# Fitting a minibinder to a 2'-5' RNA ligase superfamily protein

How can helices grip a surface made largely of loops, where proline and aromatic rings lie among charges and exposed backbone? That is the problem this site on a 2'-5' RNA ligase superfamily protein poses for a 65-residue minibinder. All structures and binding effects here come from computation, not experiment.

Target: MFTTAAPQIAQGTHQREEPPKAGGRWPLSVVLRPPQDCALAHALDALTTDAAALAGPGHWETGQLGSAHLTVRALEPRRDVIPPGDPTLTRYQSALHRATKASTWPVRFQVTGLTLTPGTVMACAKPLDPFLFSSRLTTELGPDAWYEPEPRDIWYLNLLHFTTDIAKPDELIDWVAARRHLAVGTTTIAVPELVRADHHAGPRPHMRLTPVRAL

Starting binder: MEALKEMMEILREYIRDVKDPEDKPTFEQMLEVLRIAEKNGESPGLIKKLLKPIEKYIRKYEEKQ

A model of the two together, with the target as the first chain:
Amino acid sequence: MFTTAAPQIAQGTHQREEPPKAGGRWPLSVVLRPPQDCALAHALDALTTDAAALAGPGHWETGQLGSAHLTVRALEPRRDVIPPGDPTLTRYQSALHRATKASTWPVRFQVTGLTLTPGTVMACAKPLDPFLFSSRLTTELGPDAWYEPEPRDIWYLNLLHFTTDIAKPDELIDWVAARRHLAVGTTTIAVPELVRADHHAGPRPHMRLTPVRAL
Amino acid sequence: MEALKEMMEILREYIRDVKDPEDKPTFEQMLEVLRIAEKNGESPGLIKKLLKPIEKYIRKYEEKQ
């Protein structure tokens, strides 16, 4: 992952994210969000700020407070509008409820270091205890798990999504390389969330995560 | 785009003929996903990524029958 991404970033051939649109990226998802007041959330925000300073303007600061998240699974490609009373959403919420009740909460995750992907600066994470919620959610979804048939077993939080040229590519690579094993901290998360993600183009562009509910 | 339309027609047939009520809503959602992708003129690469899990689901469904 790092060894593949670093040359691409150095050469400017890295992936560049485009704004999400219906039928595509930023699917409806189940996520775990570090509480905004916890030390890990602030540490990720600070790391995101430092990475963004090296990457230059225009990149999405997905690791900032309120945006940082672990994705448990995607459910379906993005829909711009989900109508009130959507029966598929109702089935997702019911499966989520049953899987949540069947699982132990809160859950604990440790961020164990940073890495690069062709399109992101990423914080690597692992559960500190057995984490069965992912597989239980897949089971409860049954046929509705079609979009990701296998439960995820690799955990991470994206800090930065590349959207354009990287201002200081060699410095960014070195900065991440020095932090490959940075013990950033732990987070305790009490509840999973069903969310949609929208692009927010404010002073710190990011994924704005909104819990999905009937209007 | 031709593969997208072929899959949409296949899904319409499954929706019409499905005998297990648990699978019908899933086929219907898949069709809606592809209909949106068609309406928006999504790239061939993205369409291929959408079709892959649908094809896998259909194979598993057929093995169950």

Each variant is built from and compared with the best design so far, called the reference. Residues belong to the binder unless identified as the target's.

## Helices 2 and 3 against the target's loops

Val33→Thr in helix 2 and Leu46→Thr in helix 3 replace side chains resting on target Pro77 and Gly24, respectively. The variant ranks worse. No reliable bound arrangement emerges, perhaps because hydroxyl groups suit these nonpolar contacts poorly.

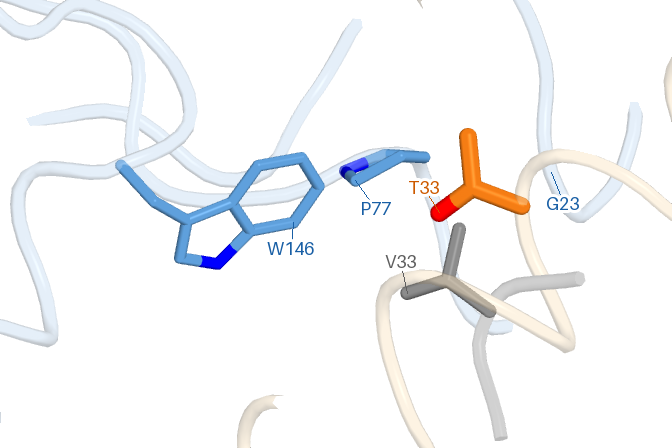
Val33→Thr beside target Gly23, Pro77 and Trp146, with the old side chain gray, the new one orange and target residues blue. Only one of the repeated predictions is pictured each time, with dashes for its possible hydrogen bonds; a bond that most other predictions lack is treated as absent in the text.

Asn40→Leu replaces a helix 2 amide that hydrogen-bonds to the backbone of target Ala22, while Leu46→Asn puts an amide beside target Gly24. The predicted effect is negative. The binder cannot be placed confidently, and losing either the hydrogen bond or the leucine's packing could be responsible.

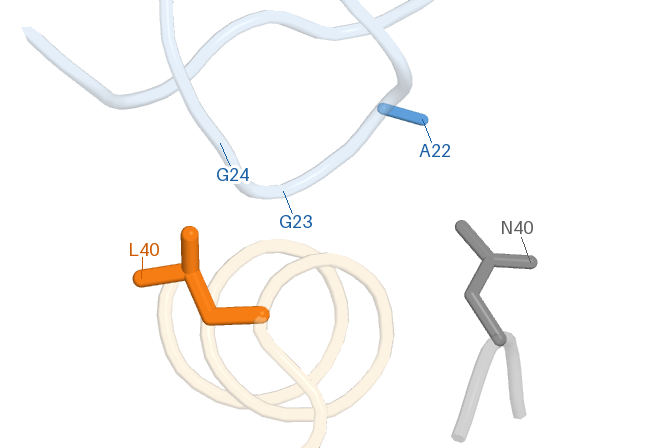
Asn40→Leu, overlaid on the earlier design's pose, near target Ala22, Gly23 and Gly24.

Glu22→Asp shortens a helix 2 residue that grazes target Pro143, and Leu50→Phe enlarges a helix 3 contact with target Pro77. The ranking hardly moves, so the reference stays. Asp22 remains peripheral, while Phe50 reaches target Gly23 as well as Pro77, with no evident benefit.

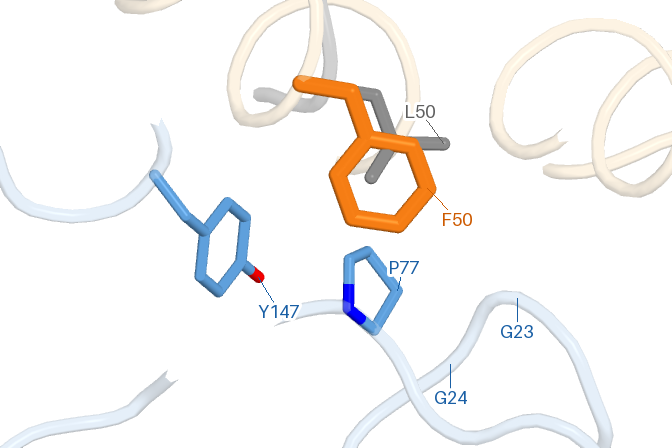
Leu50→Phe among target Gly23, Gly24, Pro77 and Tyr147.

Gln29→Met removes a helix 2 amide bonded to target Glu76 and Thr88, and Ile54→Ala trims a helix 3 side chain lying against target Trp146. This is a poorer predicted binder. Its placement is uncertain, plausibly because polar and nonpolar anchors disappear together.

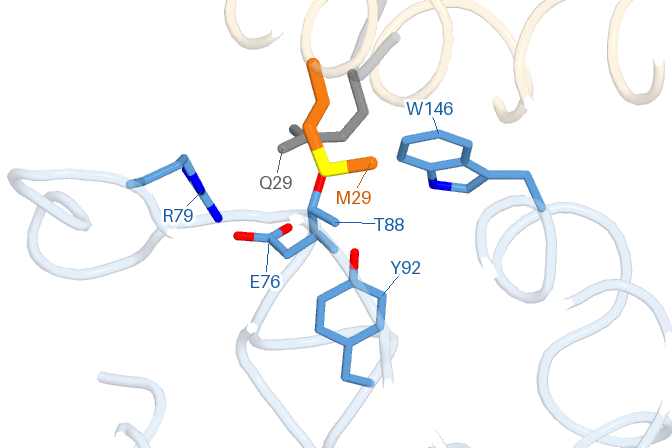
Gln29→Met with target Glu76, Thr88 and Trp146.

Thr26→Ala alters a helix 2 residue that touches target Pro143 and Trp146 and hydrogen-bonds to target Asp144. It comes with Lys56→Arg in helix 3, against target Pro149. Predicted binding is about the same, and neither mutation is kept. Ala26 retains only target Pro143, which Glu22 now also presses against, and Arg56 preserves the lysine's contact.

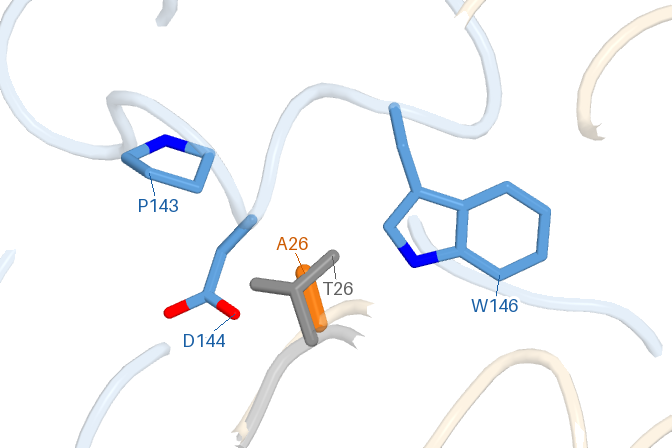
Thr26→Ala facing target Pro143, Asp144 and Trp146.

## The rim of the interface

Pro25→Gly changes a helix 2 residue that only brushes target Arg91. The variant ranks worse. No dependable complex is modelled, and so faint a contact does not explain why.

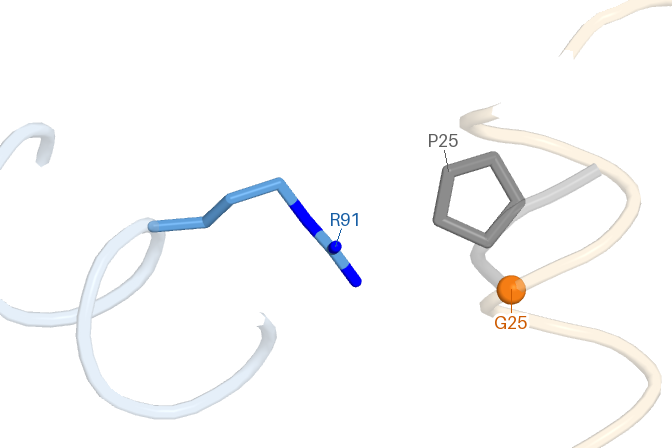
Pro25→Gly near target Arg91.

Glu42→Ser, in the loop between helices 2 and 3, removes a salt bridge to target Lys21, while Lys56→Asp reverses the charge beside target Pro149. The pair is predicted to bind far more tightly and becomes the reference. Ser42 skims target Lys21, Ala22 and Gly23, and Asp56 has no lasting partner. Ile36 gains target Gly23, while Asn40 trades its bond to target Ala22 for packing there and a backbone hydrogen bond to target Lys21. A smaller residue at 42 may let this target loop settle differently, though neither mutation is tested alone.

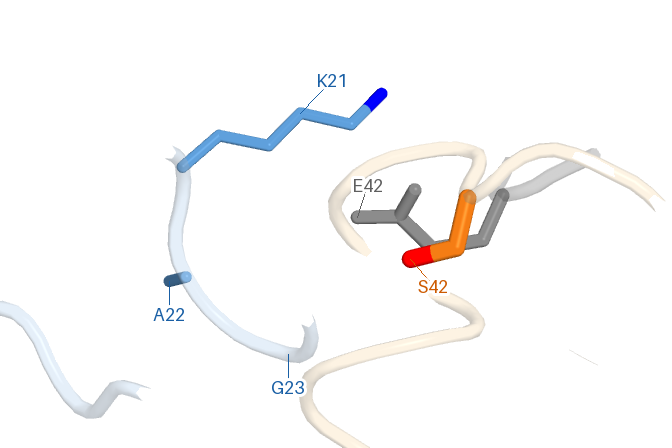
Glu42→Ser alongside target Lys21, Ala22 and Gly23.

## The contact face of helix 2

Ile36→Gln puts a polar tip on a side chain that lies against target Ala22, Gly23 and Arg79. The predicted effect is positive, and the mutation is carried forward. Gln36 still leans on target Arg79 and hydrogen-bonds to the backbone of target Asp80 and Val81. Nearby packing shifts, and Asn40 loses its recent contacts. The gain probably comes from satisfying exposed backbone groups, which isoleucine's side chain cannot do.

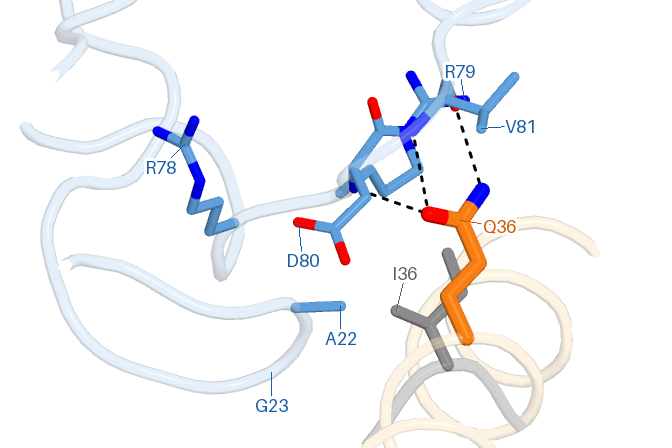
Ile36→Gln with target Ala22, Arg79, Asp80 and Val81.

Gln29→Asn shortens the amide bonded to target Glu76 and Thr88, and Asn40→Arg lengthens a residue now scarcely reaching target Ala22. This variant ranks better and takes over as the reference. Asn29 hydrogen-bonds to target Glu76 and Trp146, while Arg40 lies along target Lys21 and forms a salt bridge with target Asp80. Thr26 also recovers its bond to target Asp144. Better polar pairing at either mutated position could account for the result.

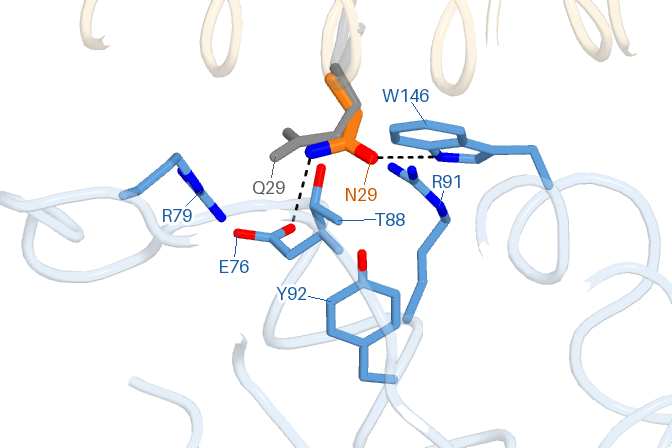
Gln29→Asn amid target Glu76, Thr88 and Trp146.

Thr26→Phe and Met30→Val reshape two contacts with target Trp146, and remove the hydroxyl bonded to target Asp144. The variant is predicted to bind far more weakly. Both new residues still meet the tryptophan, but position 26 loses target Pro143 and Asp144, and Asn29 loses its bond to the ring. The altered shapes may disturb the polar network around it.

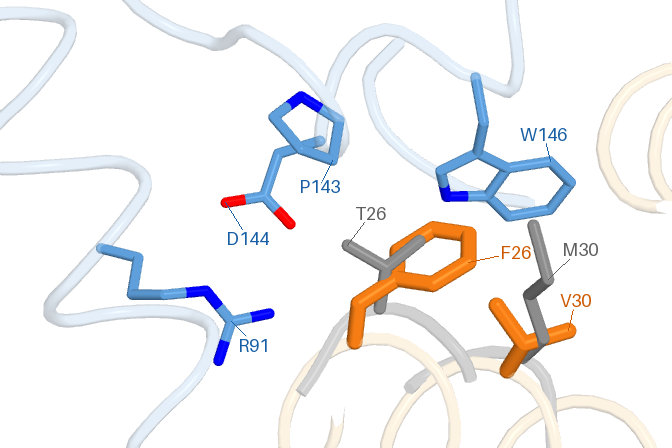
Thr26→Phe and Met30→Val near target Pro143, Asp144 and Trp146.

Val33→His introduces a polar ring where valine nestles against target Pro77 and Arg79. The predicted effect is strongly negative. His33 adds contact with target Glu76, but Asn29 loses its hydrogen bonds and Gln36 slips off target Arg79. Histidine seems too bulky to fit without disrupting its neighbours.

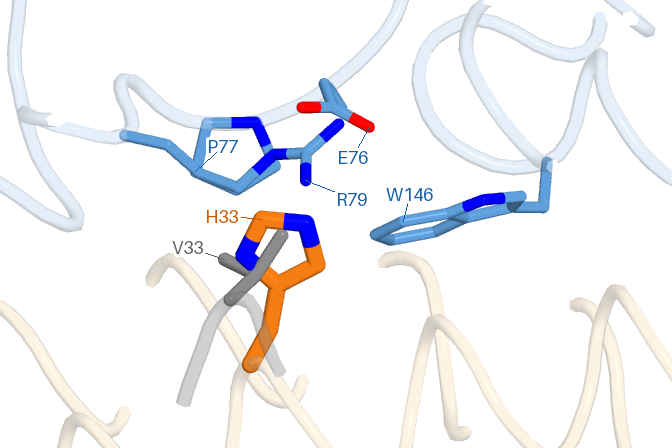
Val33→His against target Glu76, Pro77, Arg79 and Trp146.

## The start of helix 2 and outlying contacts

Pro25→Gly returns on the current reference, where proline again just grazes target Arg91. This time the ranking is essentially unchanged, and proline stays. The Gly25 backbone hydrogen-bonds to that arginine, while Gln36 loses packing on target Val81. A mutation's effect evidently can depend on the surrounding sequence.

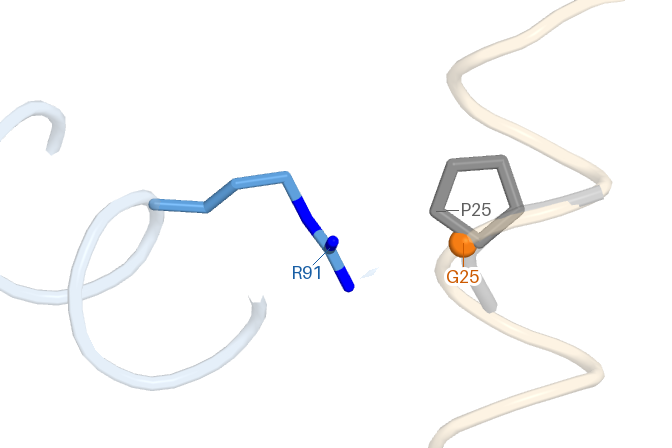
Pro25→Gly beside target Arg91.

Thr26→Ala again removes the hydroxyl bonded to target Asp144, now alongside Asp56→Arg at a position without a steady partner. The predicted effect is neutral, leaving the reference in place. Ala26 keeps only target Pro143, while Arg56 meets target Pro149 and bonds to the backbone of target Tyr147. Gains and losses may cancel, or both may be small.

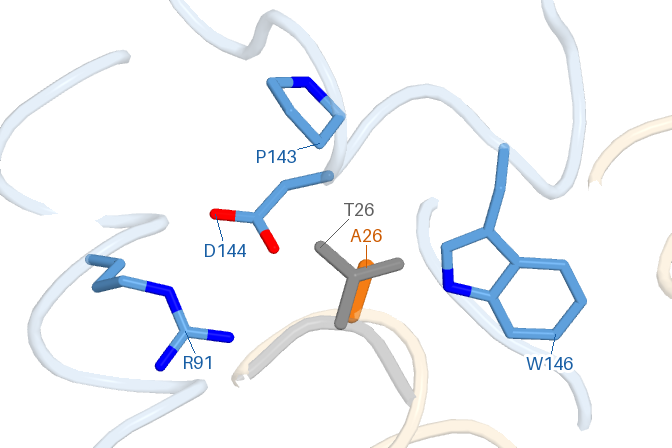
Thr26→Ala with target Arg91, Pro143, Asp144 and Trp146.

Asp23→Ile changes a helix 2 residue with no stable target contact, and Ser42→Glu restores glutamate where serine skims target Lys21 and Ala22. The result is a poorer predicted binder. Ile23 only brushes target Pro143, which Tyr57 in helix 3 no longer touches. Glu42 contacts target Lys21 and bonds to the backbone of target Ala22, without its original salt bridge. This fits a preference for serine at 42, although Ile23 may be responsible.

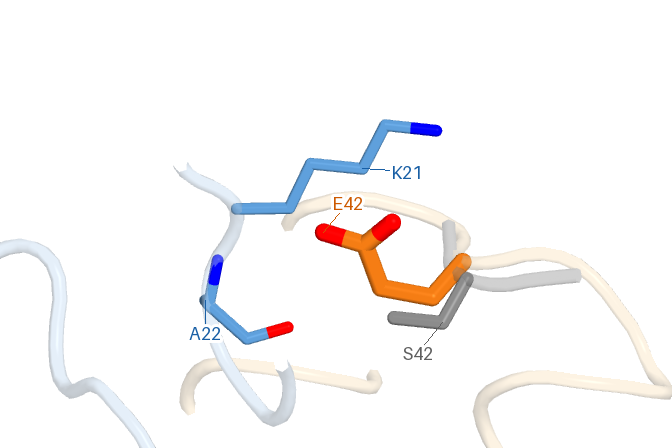
Ser42→Glu next to target Lys21 and Ala22.

## The middle of helix 2

Glu32→Met replaces a residue at the fringe of target Arg79, and Val33→His again replaces the valine against target Pro77 and Arg79. The variant ranks worse. Met32 rests on target Arg79 and His33 bonds to target Glu76, but Thr26 and Gln36 lose their bonds to target Asp144 and Val81, respectively. Lys49 also approaches the like-charged target Arg25. Once more, new contacts appear to come at the expense of established ones.

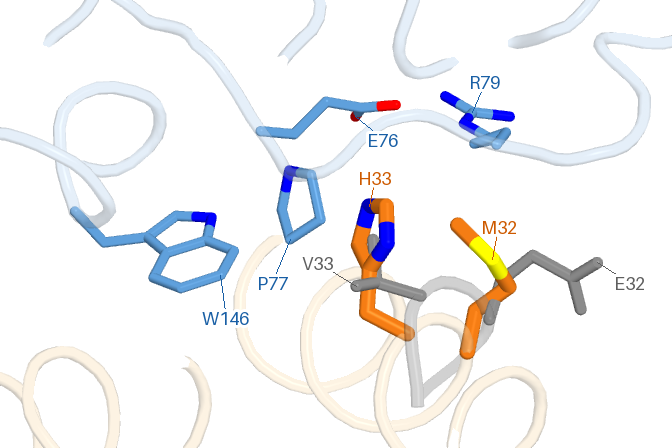
Val33→His and Glu32→Met with target Glu76, Pro77, Arg79 and Trp146.

## The whole interface

The best design carries Gln29→Asn, Ile36→Gln, Asn40→Arg, Glu42→Ser and Lys56→Asp. It ranks far better than the start, and its interface is predicted with confidence.

Final binder: MEALKEMMEILREYIRDVKDPEDKPTFENMLEVLRQAEKRGSSPGLIKKLLKPIEDYIRKYEEKQ

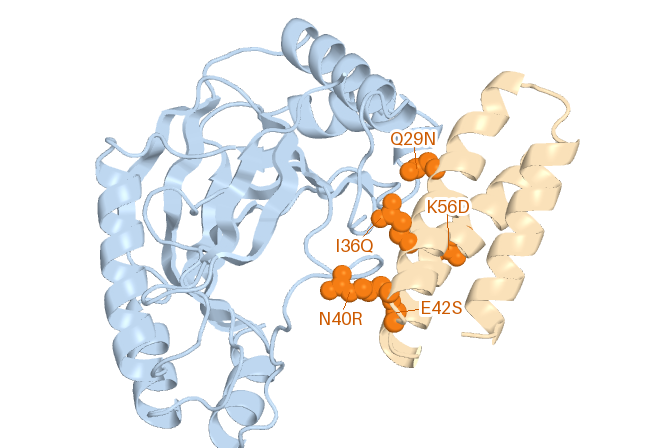
The final complex, with the target pale blue, the binder pale orange and side chains that differ from the start as orange spheres.

The predictions favor a nonpolar core bordered by well-matched polar groups. Met30, Pro53, Ile54 and Tyr57 surround target Trp146, compact Val33 and Leu50 cover target Pro77, and Leu46 rests on target Gly23 and Gly24. Position 36 prefers an amide that reaches the backbone of target Asp80 and Val81. A short amide at 29 and arginine at 40 are favored as a pair, as are serine at 42 and aspartate at 56. Position 26 seems to suit a small residue.

The predictions argue against histidine at 33. Less certainly, since these mutations come in pairs, they also disfavor polar residues at 46, a bulky ring at 26 and a trimmed side chain at 54.